Student: What is the target, and where does the binder sit on it?

Tutor: It is a globin domain-containing protein from Burkholderiales, possibly just one domain of it. A two-helix minibinder of 64 residues lies against a mostly helical site that mixes hydrophobic and charged side chains.

Student: Here is the target: MSPEQIHLVRQSFAQVAPVAAQAGALFYAKLFARDPAIQGLFESSDMHMQARKLLDMIGNAVRLLDHPERLDPALRSLGQRHTGYGVQAAHYDTVGAALLETLSDALGGTFTPATREAWTAMYSHVARTMQAGATLPH

And here is the starting binder: MAREILKRLWRDYDEVDRMYERAREESGGSEEDDELIEYLTLLRGFIQLEIAAQAKAVREEEEQ

The two are predicted to dock like this:
């Protein structure tokens, strides 16, 4: 990611932070809208708490974008750890699309094409770095 | 199959969430404590995304 893209991601996330609980709830609403029965698989979970914790993770990742010496090793470790779950890549793509759509709705007109490209670049970096960790021998 | 993976993900989510809470409670504010909390936040959040992805897989399998 370029320094300009890192700036765009941080600037736009700062606009989401005051409404982070609403943005997180919107993400899960978009996830459930295609199939409401998915919501039952989140059974006893407090969705407000899930939403806040997810946004905490995104905020940490955004903060670390200019610290690749800390971010990239953590992502590789996460990728290696996650190969044991067997979760399909196509379902990750669906989740990523829901995240971008959530940002688009939350930011409205300030989610410019350049800002959207910056978030897409962040997601691509995360995915590639986790895949690099997942392909490590053993 | 898909439900078994989802059950493991929820167990791991709960374990990491407990580790996060303990790290927050025990933190003295050191750089090492902050880095642990950062890592656990990332790990918990990525498990949340995997749970979302796996929930879709469970629904697809059960619709078959």
């Amino acid at each position: 990611m370029s320094p300009e893209q890192i700036h765009l991601v941080r600037q736009s996330f700062a606009q989401v932070a005051p409404v982070a609980a609403q943005a997180g709830a919107l993400f899960y609403a978009k996830l459930f809208a295609r199939d409401p029965a998915i919501q039952g698989l989140f059974e006893s979970s407090d969705m407000h708490m899930q939403a806040r914790k997810l946004l905490d993770m995104i905020g940490n990742a955004v903060r670390l974008l200019d610290h690749p010496e800390r971010l990239d090793p953590a992502l590789r470790s996460l990728g290696q750890r996650h190969t044991g779950y067997g979760v399909q890549a196509a379902h990750y793509d669906t989740v990523g699309a829901a995240l971008l759509e959530t940002l688009s709705d939350a930011l409205g007109g300030t989610f410019t094409p350049a800002t959207r490209e910056a978030w897409t670049a962040m997601y691509s970096h995360v995915a590639r770095t986790m895949q690099a960790g997942a392909t490590l021998p053993h | 199959m898909a439900r078994e993976i989802l059950k493991r993900l929820w167990r791991d989510y709960d374990e990491v969430d407990r580790m996060y809470e303990r790290a927050r409670e025990e933190s003295g504010g050191s750089e090492e404590d902050d880095e642990l909390i950062e890592y656990l936040t990332l790990l918990r959040g990525f498990i949340q995304l995997e749970i979302a992805a796996q929930a879709k897989a469970v629904r697809e399998e059960e619709e078959q």

How do we judge edits to the binder?

Tutor: We compare each mutant with the current lead, the best design so far. All structures and binding outcomes here are computed estimates, not measurements.

Student: What's the likely effect of I47L?

Tutor: Likely no real change in binding. Ile47, on the binder's second helix, only grazes target His82 and Tyr85. Leucine rests against that tyrosine, but this swap between similar hydrophobic residues is not enough to displace the starting design.

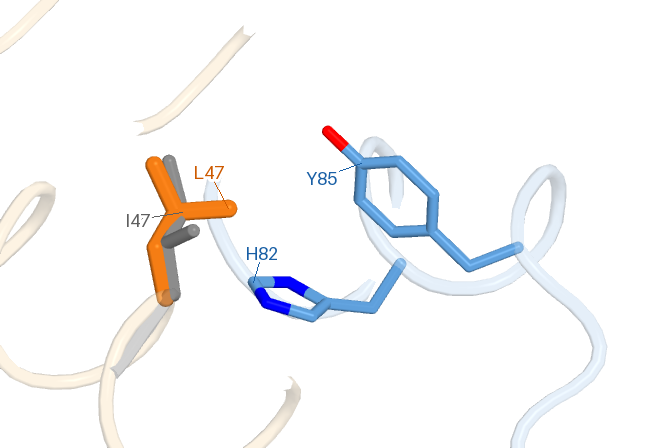
I47L beside target His82 and Tyr85, with the old side chain gray, the new one orange and target residues blue. These views use one predicted model apiece and draw its polar contacts as dashes; the discussion ignores those that don't recur across predictions.

Student: I only have budget for mutants that improve binding. Does W10M qualify?

Tutor: It doesn't; predicted binding drops sharply. Trp10, on the binder's first helix, hydrogen-bonds to the backbone of target Leu41 and lies against Phe42, Ser45 and Gln50. The mutant cannot be placed reliably, perhaps because methionine lacks both the broad ring and its hydrogen-bond donor.

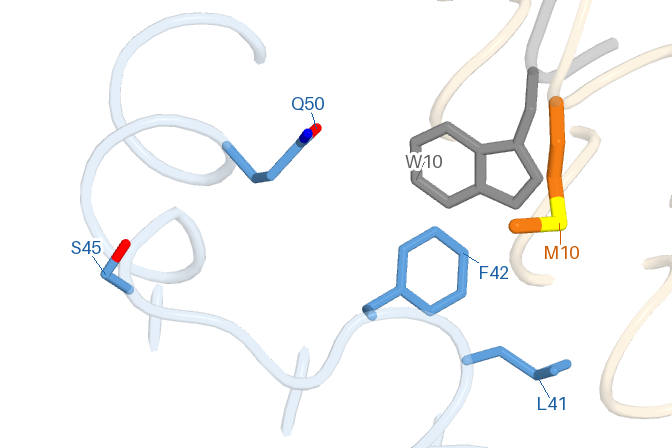
W10M with target Leu41, Phe42, Ser45 and Gln50.

Student: Would A55I make the binder better?

Tutor: Probably not; it looks worse. Binder Ala55, on the second helix, touches target Leu41. Isoleucine also reaches the target's Phe32, Ile38 and Phe42, but binder Ile51 loses touch with that last ring. The branched side chain may crowd its surroundings.

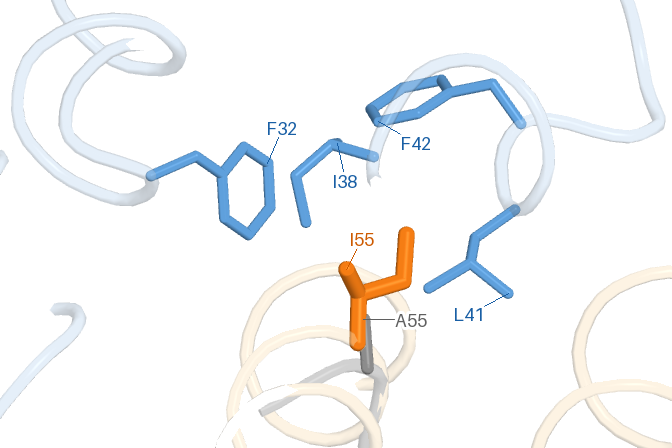
A55I with target Phe32, Ile38, Leu41 and Phe42.

Student: Tighter or looser binding after L43I, Q48D and A53P?

Tutor: Much looser, by prediction, with no dependable bound structure. In the current lead, binder Leu43 meets target Leu78 and Arg81, binder Gln48 hydrogen-bonds to target Gln50 and Leu54, and binder Ala53 touches target His91. Proline could disrupt the helix and aspartate could bury a charge, but the effects cannot be separated.

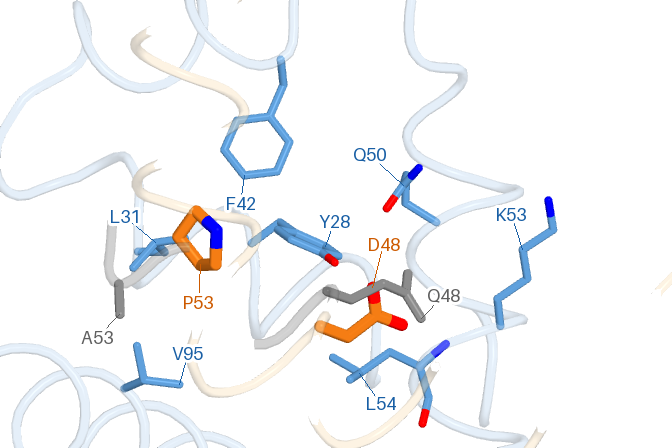
Q48D and A53P overlaid on the earlier pose, near target Gln50, Lys53, Leu54 and Val95.

Student: Characterise the effect of Q48M on binding.

Tutor: Neutral: modelled binding is about the same. Methionine gives up the hydrogen bonds to target Gln50 and the Leu54 backbone, and settles against target Tyr28 and Phe42. Hydrophobic packing may compensate for the lost bonds. The current lead keeps glutamine.

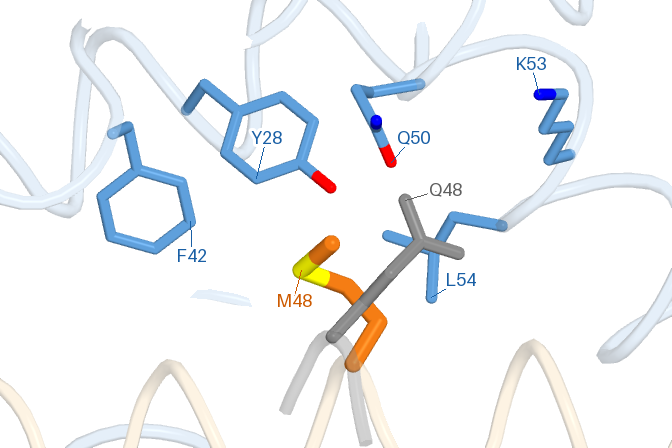
Q48M with target Tyr28, Phe42, Gln50, Lys53 and Leu54.

Student: What is D12L likely to do?

Tutor: Likely a gain in binding. Asp12, on the binder's first helix, hydrogen-bonds to target Tyr85, whereas leucine leans on target Arg81, whose long carbon stem can suit a nonpolar neighbour. Binder Glu38 also gains a salt bridge to target Arg63, and binder Leu42 and Phe46 reach target Leu71, so the benefit may be partly indirect. This mutant becomes the current lead.

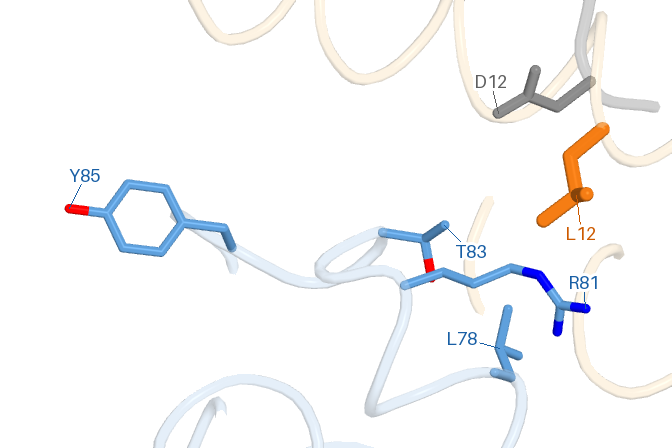
D12L with target Leu78, Arg81, Thr83 and Tyr85.

Student: Does Y39K with L49R and A57W earn a place in my budget?

Tutor: It doesn't; computed binding falls steeply, and no convincing complex emerges. Beforehand, binder Tyr39 contacts target Ala74 and Ser77, binder Leu49 sits against target Leu54 and Met57, and binder Ala57 meets target His91. Putting arginine into leucine's oily surroundings is a plausible cause, though the other edits may contribute.

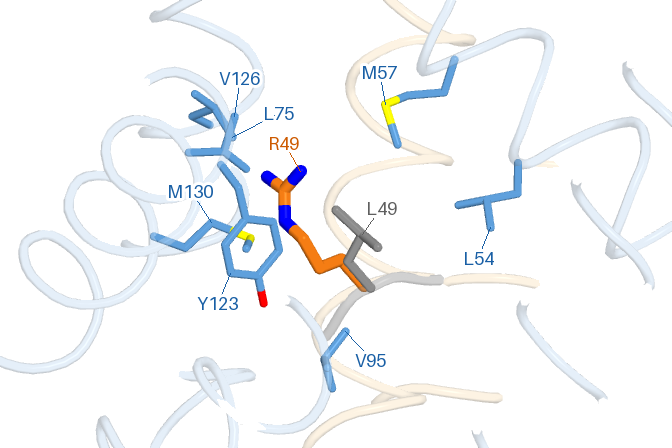
L49R overlaid on the earlier pose, near target Leu54, Met57 and Val95.

Student: Would L42V improve the binder?

Tutor: Probably not; it looks far worse. Leu42, on the binder's second helix, spans target Asn60, Ala61, Leu71 and Ala74. Valine retains only Asn60, and binder Phe46 also loses target Leu71 and Ala74. Valine is still hydrophobic, but seems too short to fill this space.

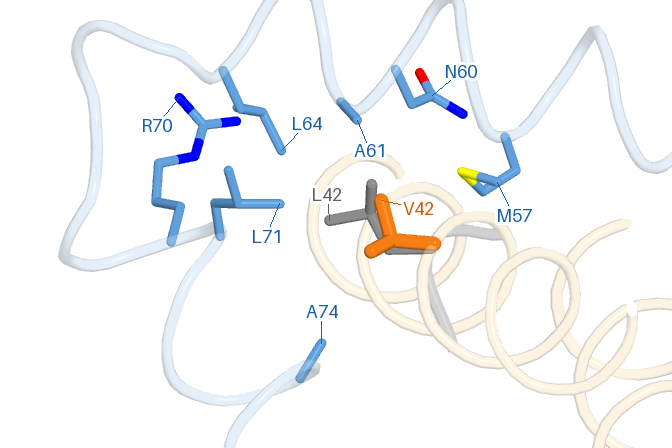
L42V with target Asn60, Ala61, Leu71 and Ala74.

Student: Tighter or looser after I51L?

Tutor: Neither, really, in the prediction. Ile51, on the binder's second helix, rests on target Phe42, which leucine only brushes. That contact seems to tolerate some loosening, and the current lead stays.

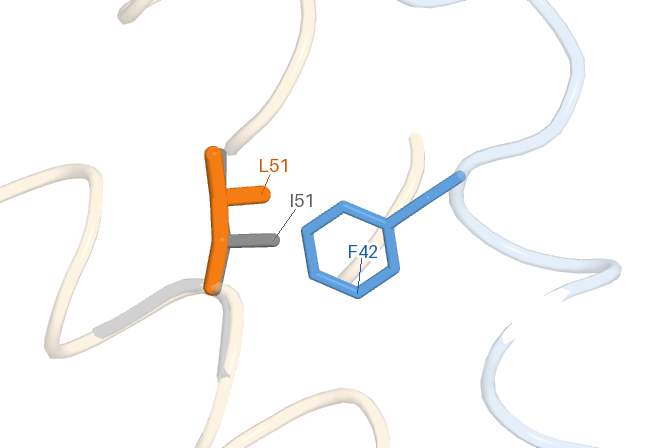
I51L beside target Phe42.

Student: How would you characterise R3H, L42V and R44E together?

Tutor: Very unfavourable: predicted binding suffers, and the binder's placement is uncertain. In the current lead, binder Arg3 hardly reaches target Leu41, while binder Arg44 lies against target Lys53 despite their shared charge. Glutamate might seem a better partner for lysine, but L42V is already very damaging alone, so the other edits cannot be judged.

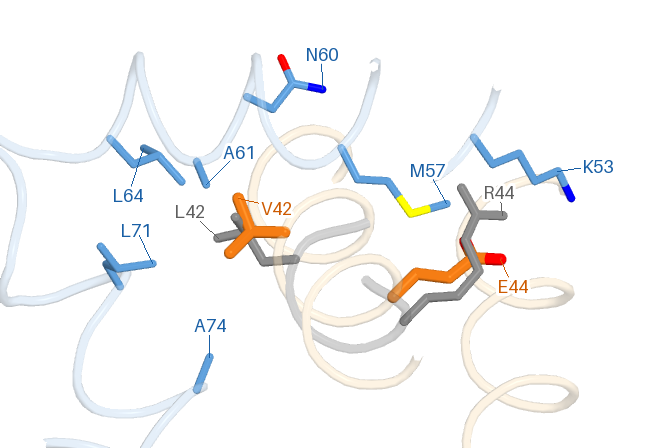
L42V and R44E with target Lys53, Asn60, Ala61, Leu71 and Ala74.

Student: What's the likely effect of L9N, Y13V and Q48N?

Tutor: Likely a large loss in binding. Binder Asn9 lacks leucine's contact with target Thr83, and binder Val13 cannot make tyrosine's hydrogen bonds to target Gln50 and Lys53. Binder Asn48 still bonds to target Gln50, but loses glutamine's bonds to target Tyr28 and the target backbone. Shorter side chains may unravel this polar network, though no edit can be singled out.

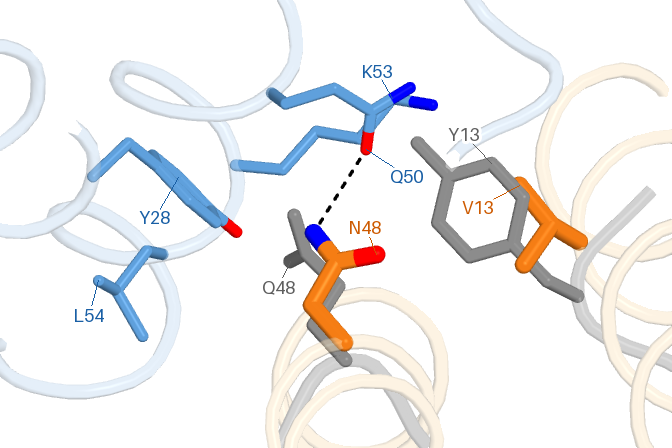
Q48N and Y13V with target Tyr28, Gln50, Lys53 and Leu54.

Student: Does I47W qualify for my budget?

Tutor: It doesn't; expected binding goes far down. In the current lead, binder Ile47 touches target Leu78, and tryptophan does too. However, the binder's Trp10, Leu12 and Tyr13 lose contacts with target Gln50, Arg81 and Lys53, respectively. The bulky ring may push the first helix out of position.

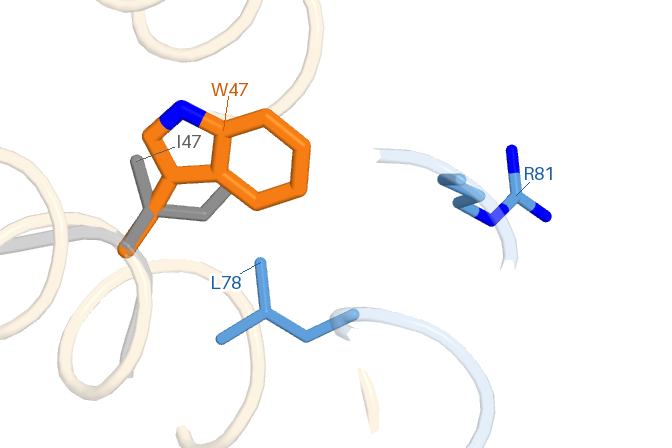
I47W with target Leu78 and Arg81.

Student: Would W10L, E38W and G45M make the binder better?

Tutor: Probably not; it looks much worse, with no trustworthy docking. The edits remove binder Trp10's ring and binder Glu38's salt bridges to target Arg63 and Arg70, and add bulk at binder Gly45, near target Leu54 and Met57. Any of these could hurt.

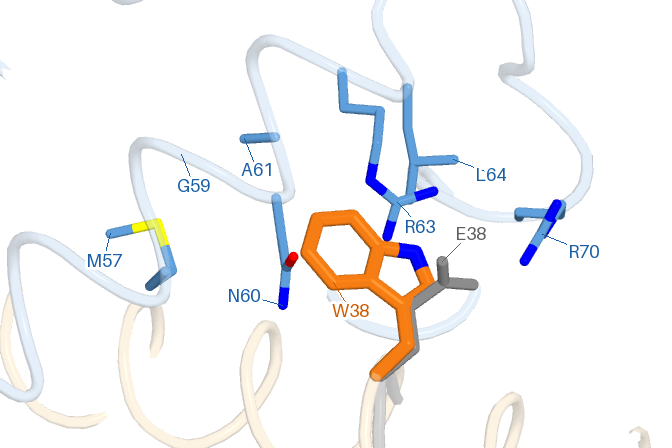
E38W overlaid on the earlier pose, near target Arg63, Leu64 and Arg70.

Student: Tighter or looser binding after A53V?

Tutor: Tighter, the prediction says. Ala53, on the binder's second helix, touches target His91 and Tyr92. Valine keeps both and adds target Val87 and Val95, apparently filling a small hydrophobic gap. Next door, binder Gln54 gains a hydrogen bond to the backbone of target Tyr85. A53V joins D12L in the current lead.

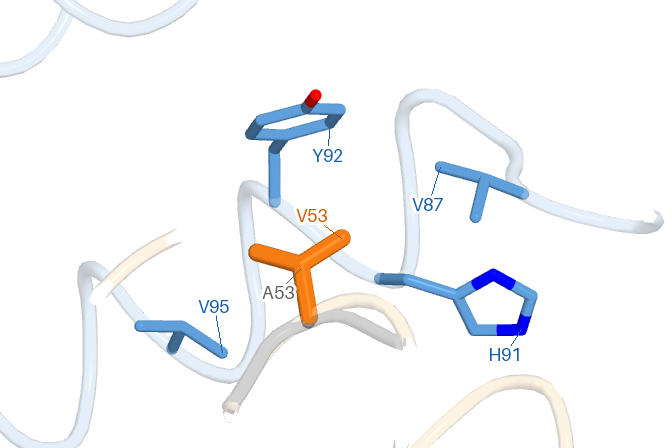
A53V with target Val87, His91, Tyr92 and Val95.

Student: Characterise the effect of R44S.

Tutor: Strongly unfavourable: modelled binding suffers. Serine removes the positive charge beside target Lys53, but also arginine's packing against it, and finds no lasting contact of its own. Binder Tyr13 loses its hydrogen bonds to target Gln50 and Lys53 as well. The long side chain's support may outweigh the repulsion.

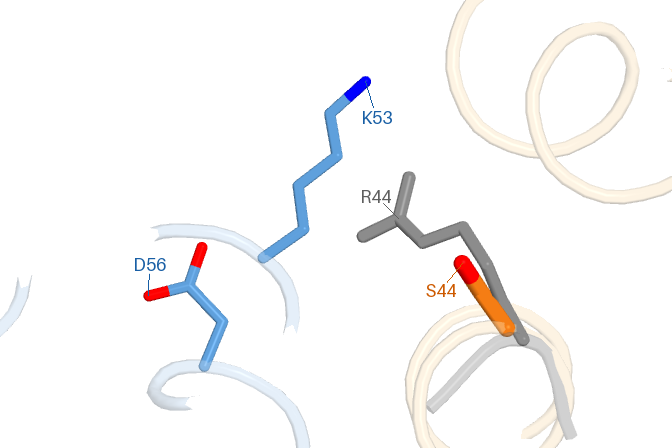
R44S with target Lys53 and Asp56.

Student: What should I expect from R59K?

Tutor: Likely no real change in binding. Late in the binder's second helix, lysine preserves arginine's salt bridge to target Asp35 and its contact with Ile38, while letting go of target Ala37 and Leu41. Either positive residue seems to serve, and the current lead retains arginine.

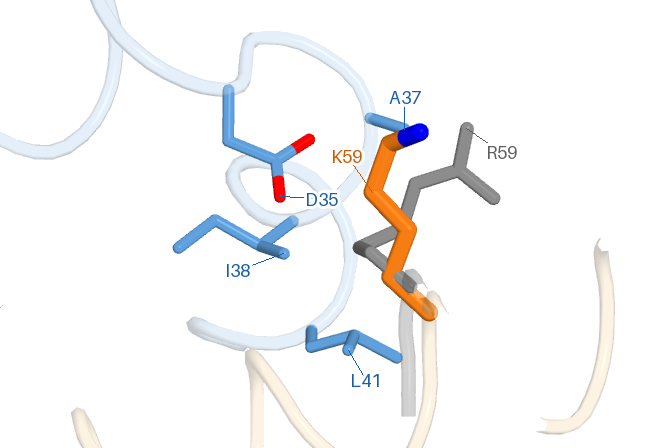
R59K with target Asp35, Ala37, Ile38 and Leu41.

Student: Is G45Y worth my budget?

Tutor: It isn't; predicted binding plunges, leaving no credible bound arrangement. Gly45, on the binder's second helix, makes only glancing contact with target Leu54 and Met57. The helix probably passes too close to the target there to admit an aromatic ring.

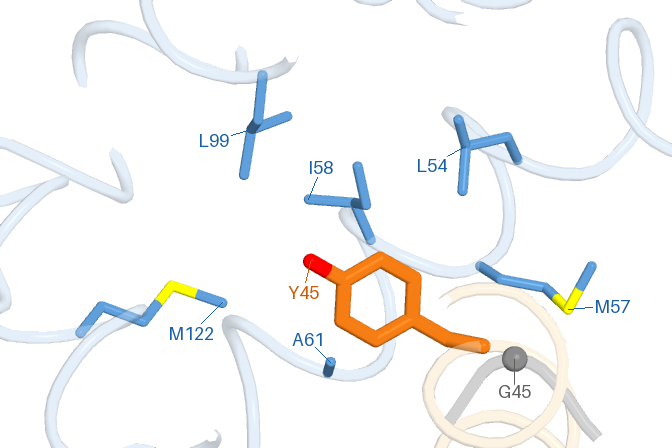
G45Y overlaid on the earlier pose, near target Leu54, Met57 and Ile58.

Student: Would I5V, Y39H and K56F make a better binder?

Tutor: Probably, yes. Binder Val5 rests on target Tyr85, which isoleucine only skims. Binder His39 trades tyrosine's hydrogen bond to target Ser77 for contact with Pro73. Binder Phe56 keeps lysine's contacts with target Ile38, His91 and Thr94 and adds Leu31, Arg34 and Val95. A ring plausibly suits that partly hydrophobic patch, but the credit belongs to the set, and all three enter the current lead.

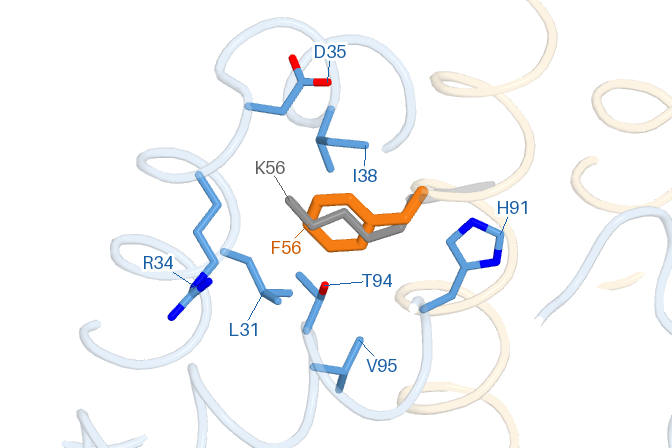
K56F with target Leu31, Arg34, Ile38, His91, Thr94 and Val95.

Student: Tighter or looser after T41Y, R59F and E60R?

Tutor: Far looser, as computed, with no well-defined complex. Binder Thr41, against target Asp56, becomes much bulkier. The edits also remove binder Arg59, which pairs with target Asp35, and binder Glu60, which hydrogen-bonds to target His91. Crowding and lost polar contacts could both matter.

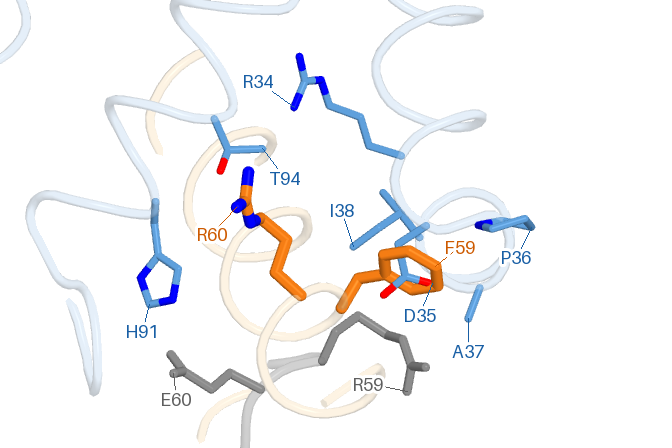
R59F and E60R overlaid on the earlier pose, near target Asp35, Ile38 and His91.

Student: Which design comes out best overall?

Tutor: The one carrying I5V, D12L, Y39H, A53V and K56F. It is predicted to bind far better than the start, with a confidently modelled interface.

Its sequence is: MAREVLKRLWRLYDEVDRMYERAREESGGSEEDDELIEHLTLLRGFIQLEIAVQAFAVREEEEQ

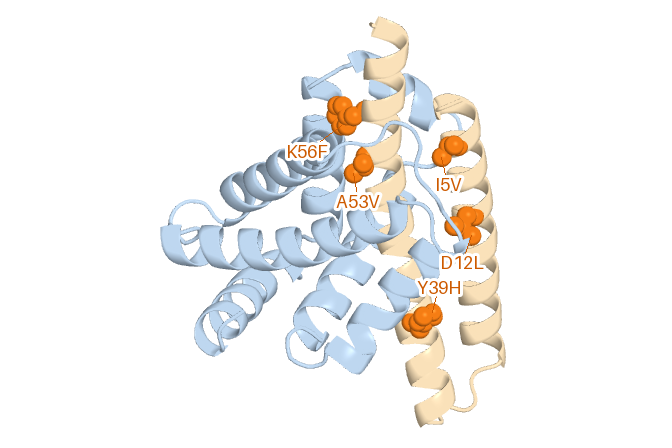
The final complex, with the target pale blue, the binder pale orange and side chains that differ from the start as orange spheres.

Student: So what does this target want from a binder?

Tutor: The predictions favor a closely fitted hydrophobic face on the second helix. That means leucine's reach at binder position 42, valine at 53 against target Val87 and Val95, and perhaps phenylalanine at 56, which is only seen alongside binder Val5 and His39. Binder Phe46 and Leu49 also line this face, though neither is edited alone. On the first helix, they favor Trp10 by target Leu41 and Phe42, and leucine at 12 against target Arg81.

Among the binder's polar residues, they favor keeping Arg44 despite the like charge nearby, and either arginine or lysine at 59, facing target Asp35. Binder Tyr13's hydrogen bonds and Glu38's salt bridges look useful too, though that evidence comes from combined edits. Position 48 accepts glutamine or methionine.

The predictions argue against shortening binder residues 42 and 44, removing the ring at 10, and placing large rings at 45 or 47 or isoleucine at 55. Extra bulk appears to help only where the target leaves room for it.